Q: The target is a DUF6883 domain-containing protein from Sphingomonas: MIGLPGIRVVEIAKVEAYLLNRDHPTGRAKATFFGRFGYDSSDPIAFAVALDRHGATRPIVRTSSNAYGIKHEVRCSLETPDGRNPCIVTIWLQPDGEAGCRLVTAYPADHR

The starting nanobody, numbered sequentially, is: QVQLVESGGALVQPGGSLRLSCAASGFDVRNNEMRWYRQAPGKEREWVAAIRANSGGTTYEDSVKGRFTISRDDARNTVYLQMNSLKPEDTAVYYCAAVIPEPDKRRGELEFQDHWGQGTQVTVSS

This is the structural model for those sequences.
Amino acid sequence: MIGLPGIRVVEIAKVEAYLLNRDHPTGRAKATFFGRFGYDSSDPIAFAVALDRHGATRPIVRTSSNAYGIKHEVRCSLETPDGRNPCIVTIWLQPDGEAGCRLVTAYPADHR
Amino acid sequence: QVQLVESGGALVQPGGSLRLSCAASGFDVRNNEMRWYRQAPGKEREWVAAIRANSGGTTYEDSVKGRFTISRDDARNTVYLQMNSLKPEDTAVYYCAAVIPEPDKRRGELEFQDHWGQGTQVTVSS
């Protein structure tokens, strides 16, 4: 299946305070990675739009259930301002009884 | 009210060409990402092509890259999909979609809702 259908939600605080926050204790490696490709905290909306596009257009490579709902893993190419378009994973949660998905996290697919 | 109306679907022979149109109303195609999806019989809907808001940058699914071209006419508020070198595997209902982000200031969220047209049938058959 390619692309998450329906409504997708991105929390701006998650983008600003975690994914693009170079001072976050556990997220700073992610912020450094995304910053290398042109996404930083000066324009969090641009990054949110790019993460939505990733969820909407890239293959769903894994779907699983947990206590909160259905988790979808979406992989690969993230469109970036510099055009390098690195391979990433975005994780989305569809809560039980809801049609929409919420972004959980994003990280490099080749990260070791 | 957002409306998308696809047209131009037809029966064509393998190797042929076809141009699909998506007339939009209720929003400006220039200001929103526009996409084409397709759904073959018995298969899940899949993304085909996208054109970015403002810049007009384009992207394509690998199997159509080099054969399909998405374009936009801002003055006519219309998006196109030029399909060349058509194959039987391209047989599907083609859907135009618009992505309109909706801020939710109360929750600090950005909500992305897909808006779809009715679809137009493309059949590639000898």

A: All structures and outcomes here come from computation rather than experiment.

Q: Is binding weaker or stronger with the binder mutations R35W and E109Y?

A: Far weaker, by prediction. R35 originally forms a salt bridge with target D52, and E109 another with target R102. Neutral aromatic rings can make neither, which may be the cause, but the variant has no reliable pose and the two effects cannot be separated.

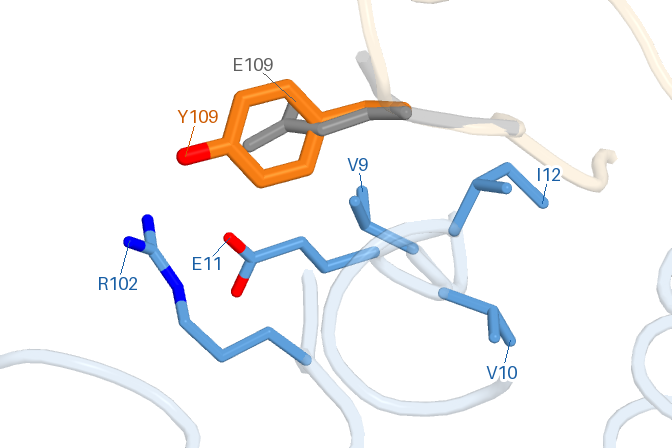
E109Y near target V9, E11 and R102, with the old side chain gray, the new one orange and target residues blue. These views use one predicted model apiece and draw its polar contacts as dashes; a bond that most other predictions lack is treated as absent in the text.

Q: Is the variant with R35L and F112Y a gain or a loss?

A: A large predicted loss, with no settled binding mode. Leucine cannot pair with target D52, and tyrosine adds a hydroxyl to a ring that lay against target R8, V10, V49 and D52. Either the missing charge or the crowding could be responsible.

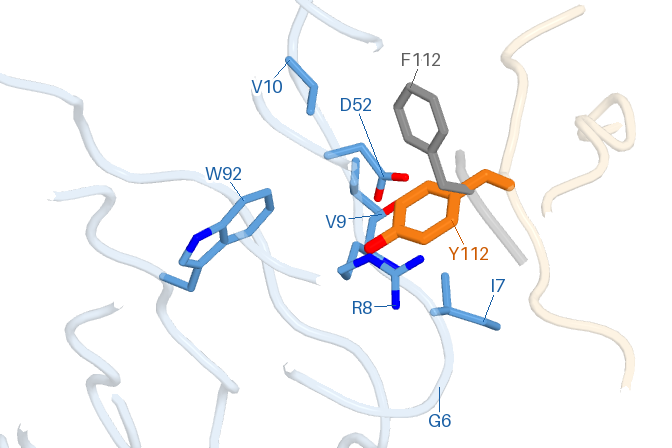
F112Y, overlaid on the earlier pose, near target R8, V10 and D52.

Q: If the binder acquires E33Q and E109D, which way does binding move?

A: Sharply downward, the prediction says, leaving no dependable pose. Glutamine lacks the charge that pairs E33 with target R53. Aspartate keeps the charge of E109 but is one carbon shorter, so it may meet target R102 less easily.

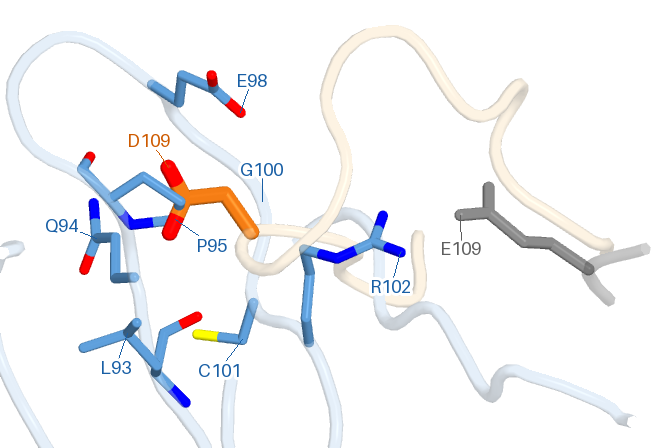
E109D, overlaid on the earlier pose, near target E98, C101 and R102.

Q: Is R52I a favourable mutation?

A: It is predicted to be neutral, so the start remains the working design. Isoleucine still rests on target R53. The arginine's salt bridge to target E79 goes, but so does its positive charge beside R53, and these effects plausibly cancel.

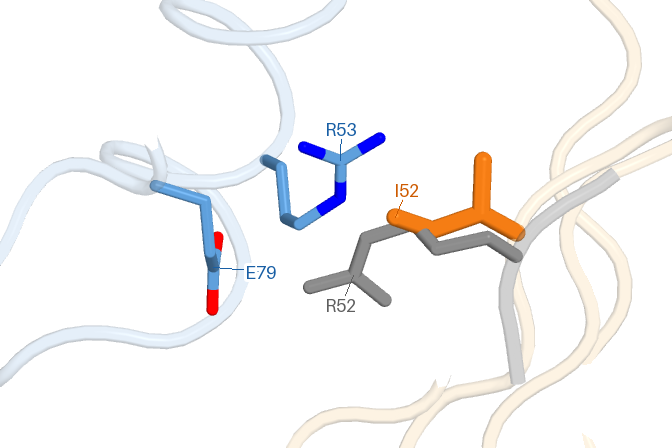
R52I beside target R53 and E79.

Q: Say whether R52L with G57R hurts or helps.

A: It helps predicted binding, and this variant becomes the working design. In CDR2, L52 keeps the contact with target R53 without the like charge, while R57 forms a salt bridge to target E79 where glycine had no steady partner. Moving the arginine seems to preserve the attraction and ease the repulsion, though neither mutation is tested alone.

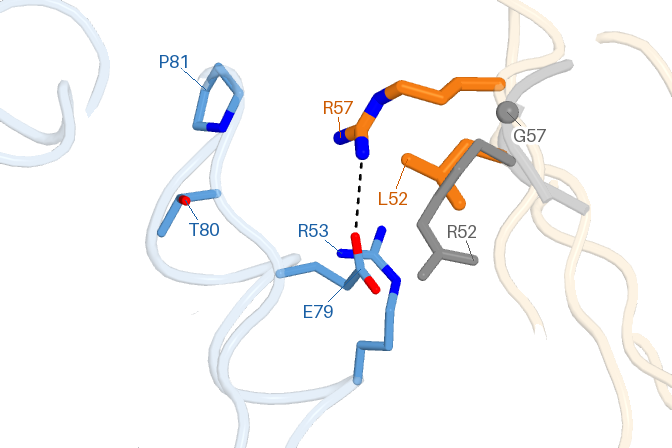
R52L and G57R with target R53, E79, T80 and P81.

Q: Tell me what L110S does to affinity.

A: It greatly lowers predicted affinity, and the binder's placement becomes uncertain. L110, in CDR3, has a backbone hydrogen bond to target V10 and sets its side chain against target I12 and I45. Serine could offer the same backbone bond, so the loss of hydrophobic packing is the likely cause.

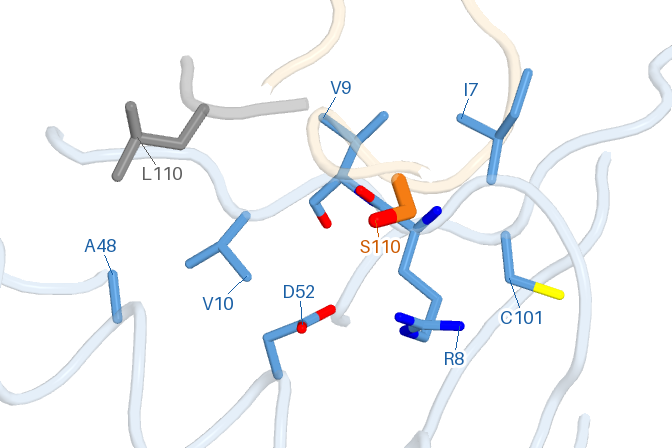
L110S, overlaid on the earlier pose, near target V9, V10 and A48.

Q: Weaker or stronger: the binder with R35L and T59V?

A: Much weaker as modelled, with no trustworthy pose. Leucine again removes the charge facing target D52. Valine is about the size of threonine but lacks a hydroxyl to hydrogen-bond with target E79. Both acidic residues would thus lose a polar partner.

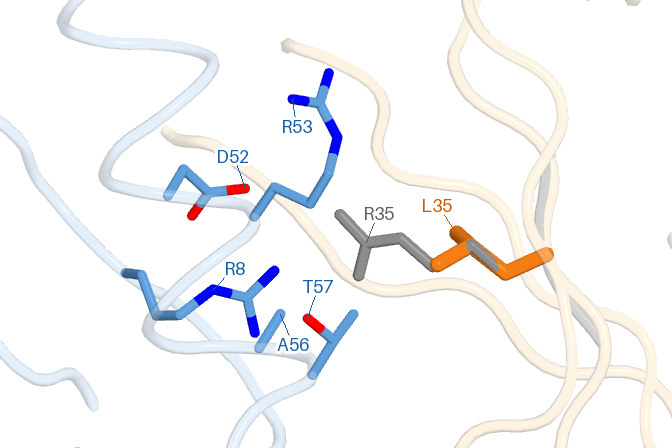
R35L, overlaid on the earlier pose, near target R8, D52, R53 and T57.

Q: Is P103Y a gain or a loss?

A: A large predicted gain, and it joins the working design. Proline at this CDR3 position has no steady target contact, and tyrosine only grazes target I12, so the contacts do not explain so big an effect. Replacing a rigid proline might let the loop settle better.

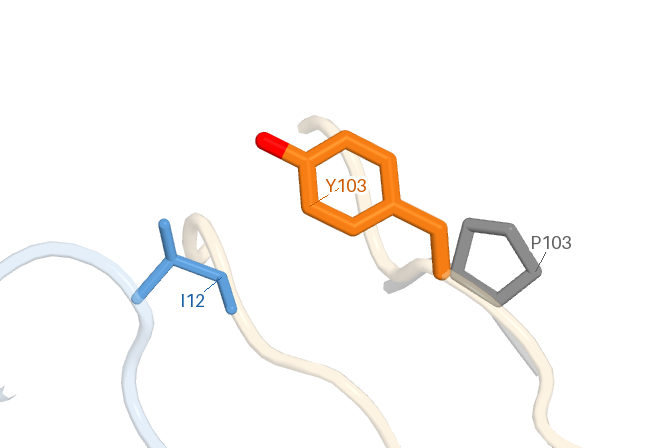
P103Y near target I12.

Q: If the working design acquires E33F and T59R, where does binding go?

A: Steeply downward in the prediction, without a clear pose. Phenylalanine cannot replace the salt bridge from E33 to target R53. Arginine could in principle pair with target E79, as T59 does through a hydrogen bond, but it is much longer and its own effect is unknown.

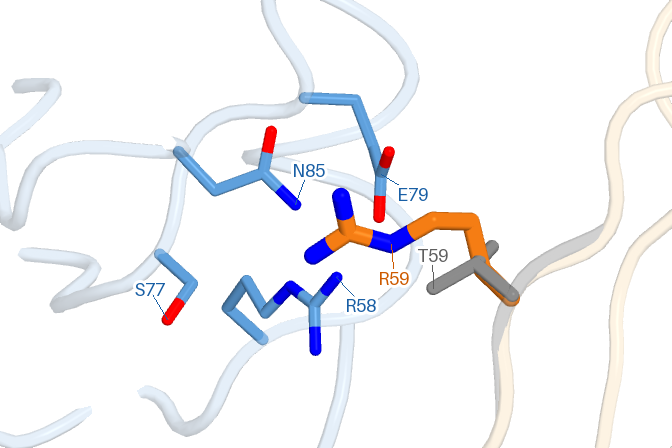
T59R, overlaid on the earlier pose, near target R58, S77 and E79.

Q: Are P101A and G108N favourable together?

A: Yes, predicted binding improves, and both are carried forward. N108 keeps glycine's backbone hydrogen bond to target I12 and adds packing against that residue, while position 101 has no steady contact before or after. Elsewhere, binder E111 gains contact with target V9, and binder F112 stops packing against target R8. The added packing may help, but so may the removal of a proline.

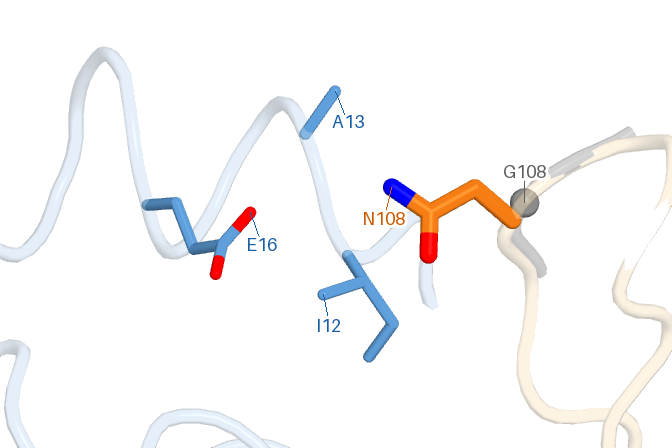
G108N beside target I12, A13 and E16.

Q: Say whether E111K hurts or helps.

A: Neither, by prediction, so E111 stays. Both side chains lie against target I7 and V9. Since reversing the charge makes little difference, that contact probably relies on the hydrocarbon stretch that both residues have.

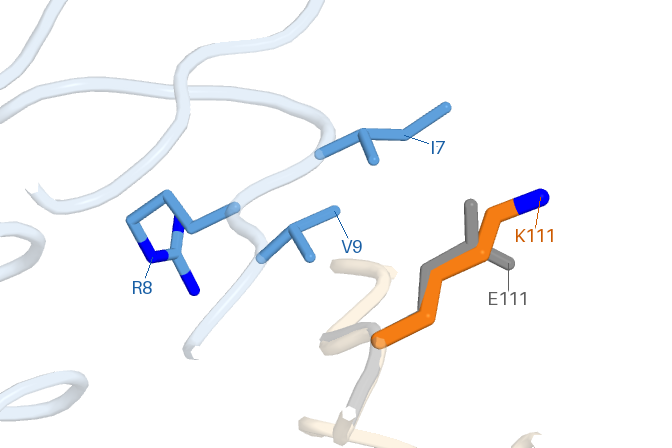
E111K alongside target I7, R8 and V9.

Q: Tell me what T59Y with F112R does to affinity.

A: It lowers computed affinity severely, and no convincing pose emerges. F112R would put a charge where a nonpolar ring meets target V10 and V49, close to the positive target R8. T59Y replaces a small hydrogen-bond partner of target E79 with a bulky ring. Either could disrupt the fit.

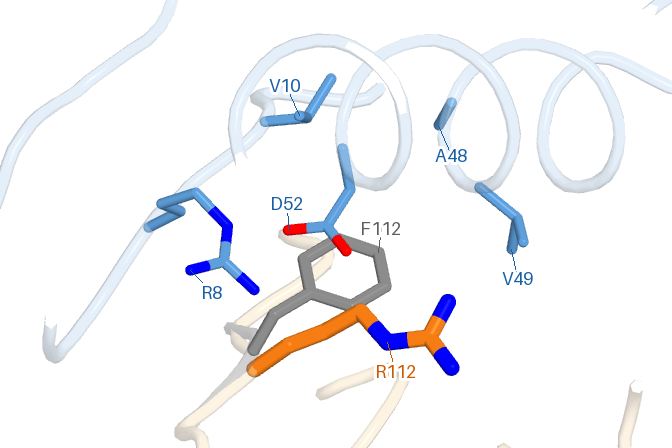
F112R near target R8, V10, V49 and D52.

Q: Weaker or stronger with F112W and D114S?

A: Far weaker is the prediction, and the binding mode is unresolved. Tryptophan is still aromatic but may be too large for the space by target V10, V49 and D52. Serine also gives up the salt bridge from D114 to target R8, so ring size cannot take the blame alone.

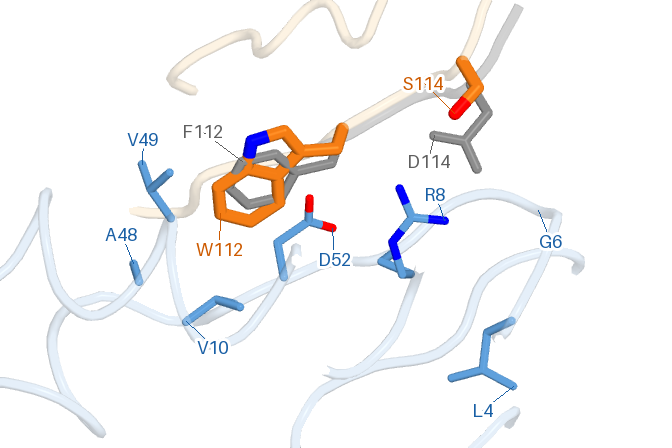
F112W and D114S near target R8, V10, V49 and D52.

Q: Is E33Y alone a gain or a loss?

A: A large loss in modelled binding. Tyrosine lies against target R53 and T57 but cannot keep the salt bridge to R53. Binder R35 also loses its bridge to target D52, and binder E111 its contact with target V9. This suggests that E33 supports a network of charge pairs for which extra packing is a poor substitute.

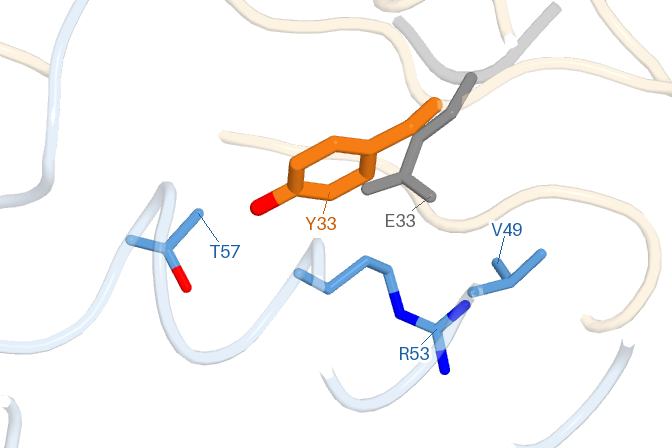
E33Y with target V49, R53 and T57.

Q: If the working design takes on L52V and Y103F, which way does binding move?

A: Downward, as computed. The shorter valine hardly reaches target R53, and binder R57 now sits near that residue's like charge. Phenylalanine brushes target I12 much as tyrosine does. The contacts point to position 52, although the missing hydroxyl at 103 may also matter.

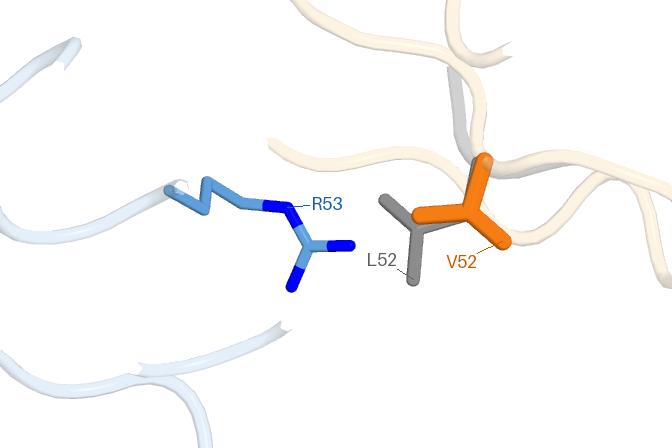
L52V beside target R53.

Q: Is L52D with E109L favourable?

A: No, it is predicted to be strongly unfavourable. Binder D52 gains a salt bridge to target R53 but brings a negative charge near target E79, which loses its bridge to binder R57. L109 still contacts target V9 and E11 but cannot pair with target R102, and binder W47 loses contact with target R58. One new charge pair apparently cannot repay these losses.

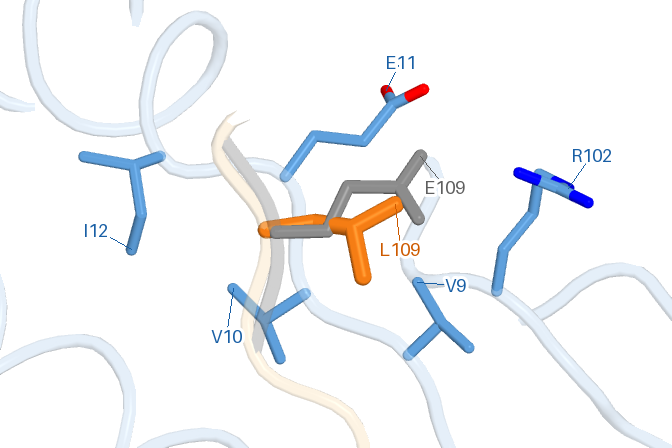
E109L near target V9, E11 and R102.

Q: Which design is best overall?

A: The one carrying R52L, G57R, P101A, P103Y and G108N, which has a confidently modelled interface and is predicted to bind far better than the start: QVQLVESGGALVQPGGSLRLSCAASGFDVRNNEMRWYRQAPGKEREWVAAILANSGRTTYEDSVKGRFTISRDDARNTVYLQMNSLKPEDTAVYYCAAVIAEYDKRRNELEFQDHWGQGTQVTVSS

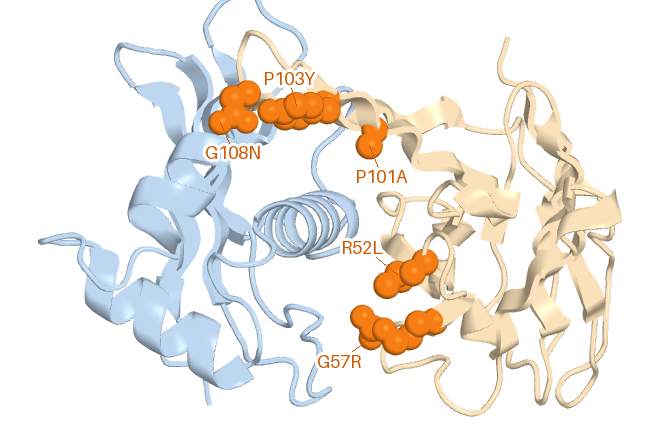
The final complex, with the target pale blue, the binder pale orange and side chains that differ from the start as orange spheres.

Q: What does this target want from a binder?

A: The predictions favour a CDR3 whose backbone at 108, 110 and 112 hydrogen-bonds to target I12, V10 and R8, with hydrophobic L110 and F112 packed alongside. They also favour complementary charges: binder E33, R35, R57, E109 and D114 facing target R53, D52, E79, R102 and R8, respectively. The evidence is clearest for L110 and E33, whose replacement alone is very costly; the rest change only in pairs.

In CDR2, the preferred arrangement is uncharged L52 against target R53, with R57 and the small, polar T59 engaging target E79. In CDR3, Y103 is strongly favoured over proline, A101 and N108 help together, and position 111 accepts either charge. The predictions argue against a small polar residue at 110, an aromatic at 33 and, less certainly, anything bulkier or charged at 112 or the exchange of other salt bridges for packing, unless a repulsion leaves with them.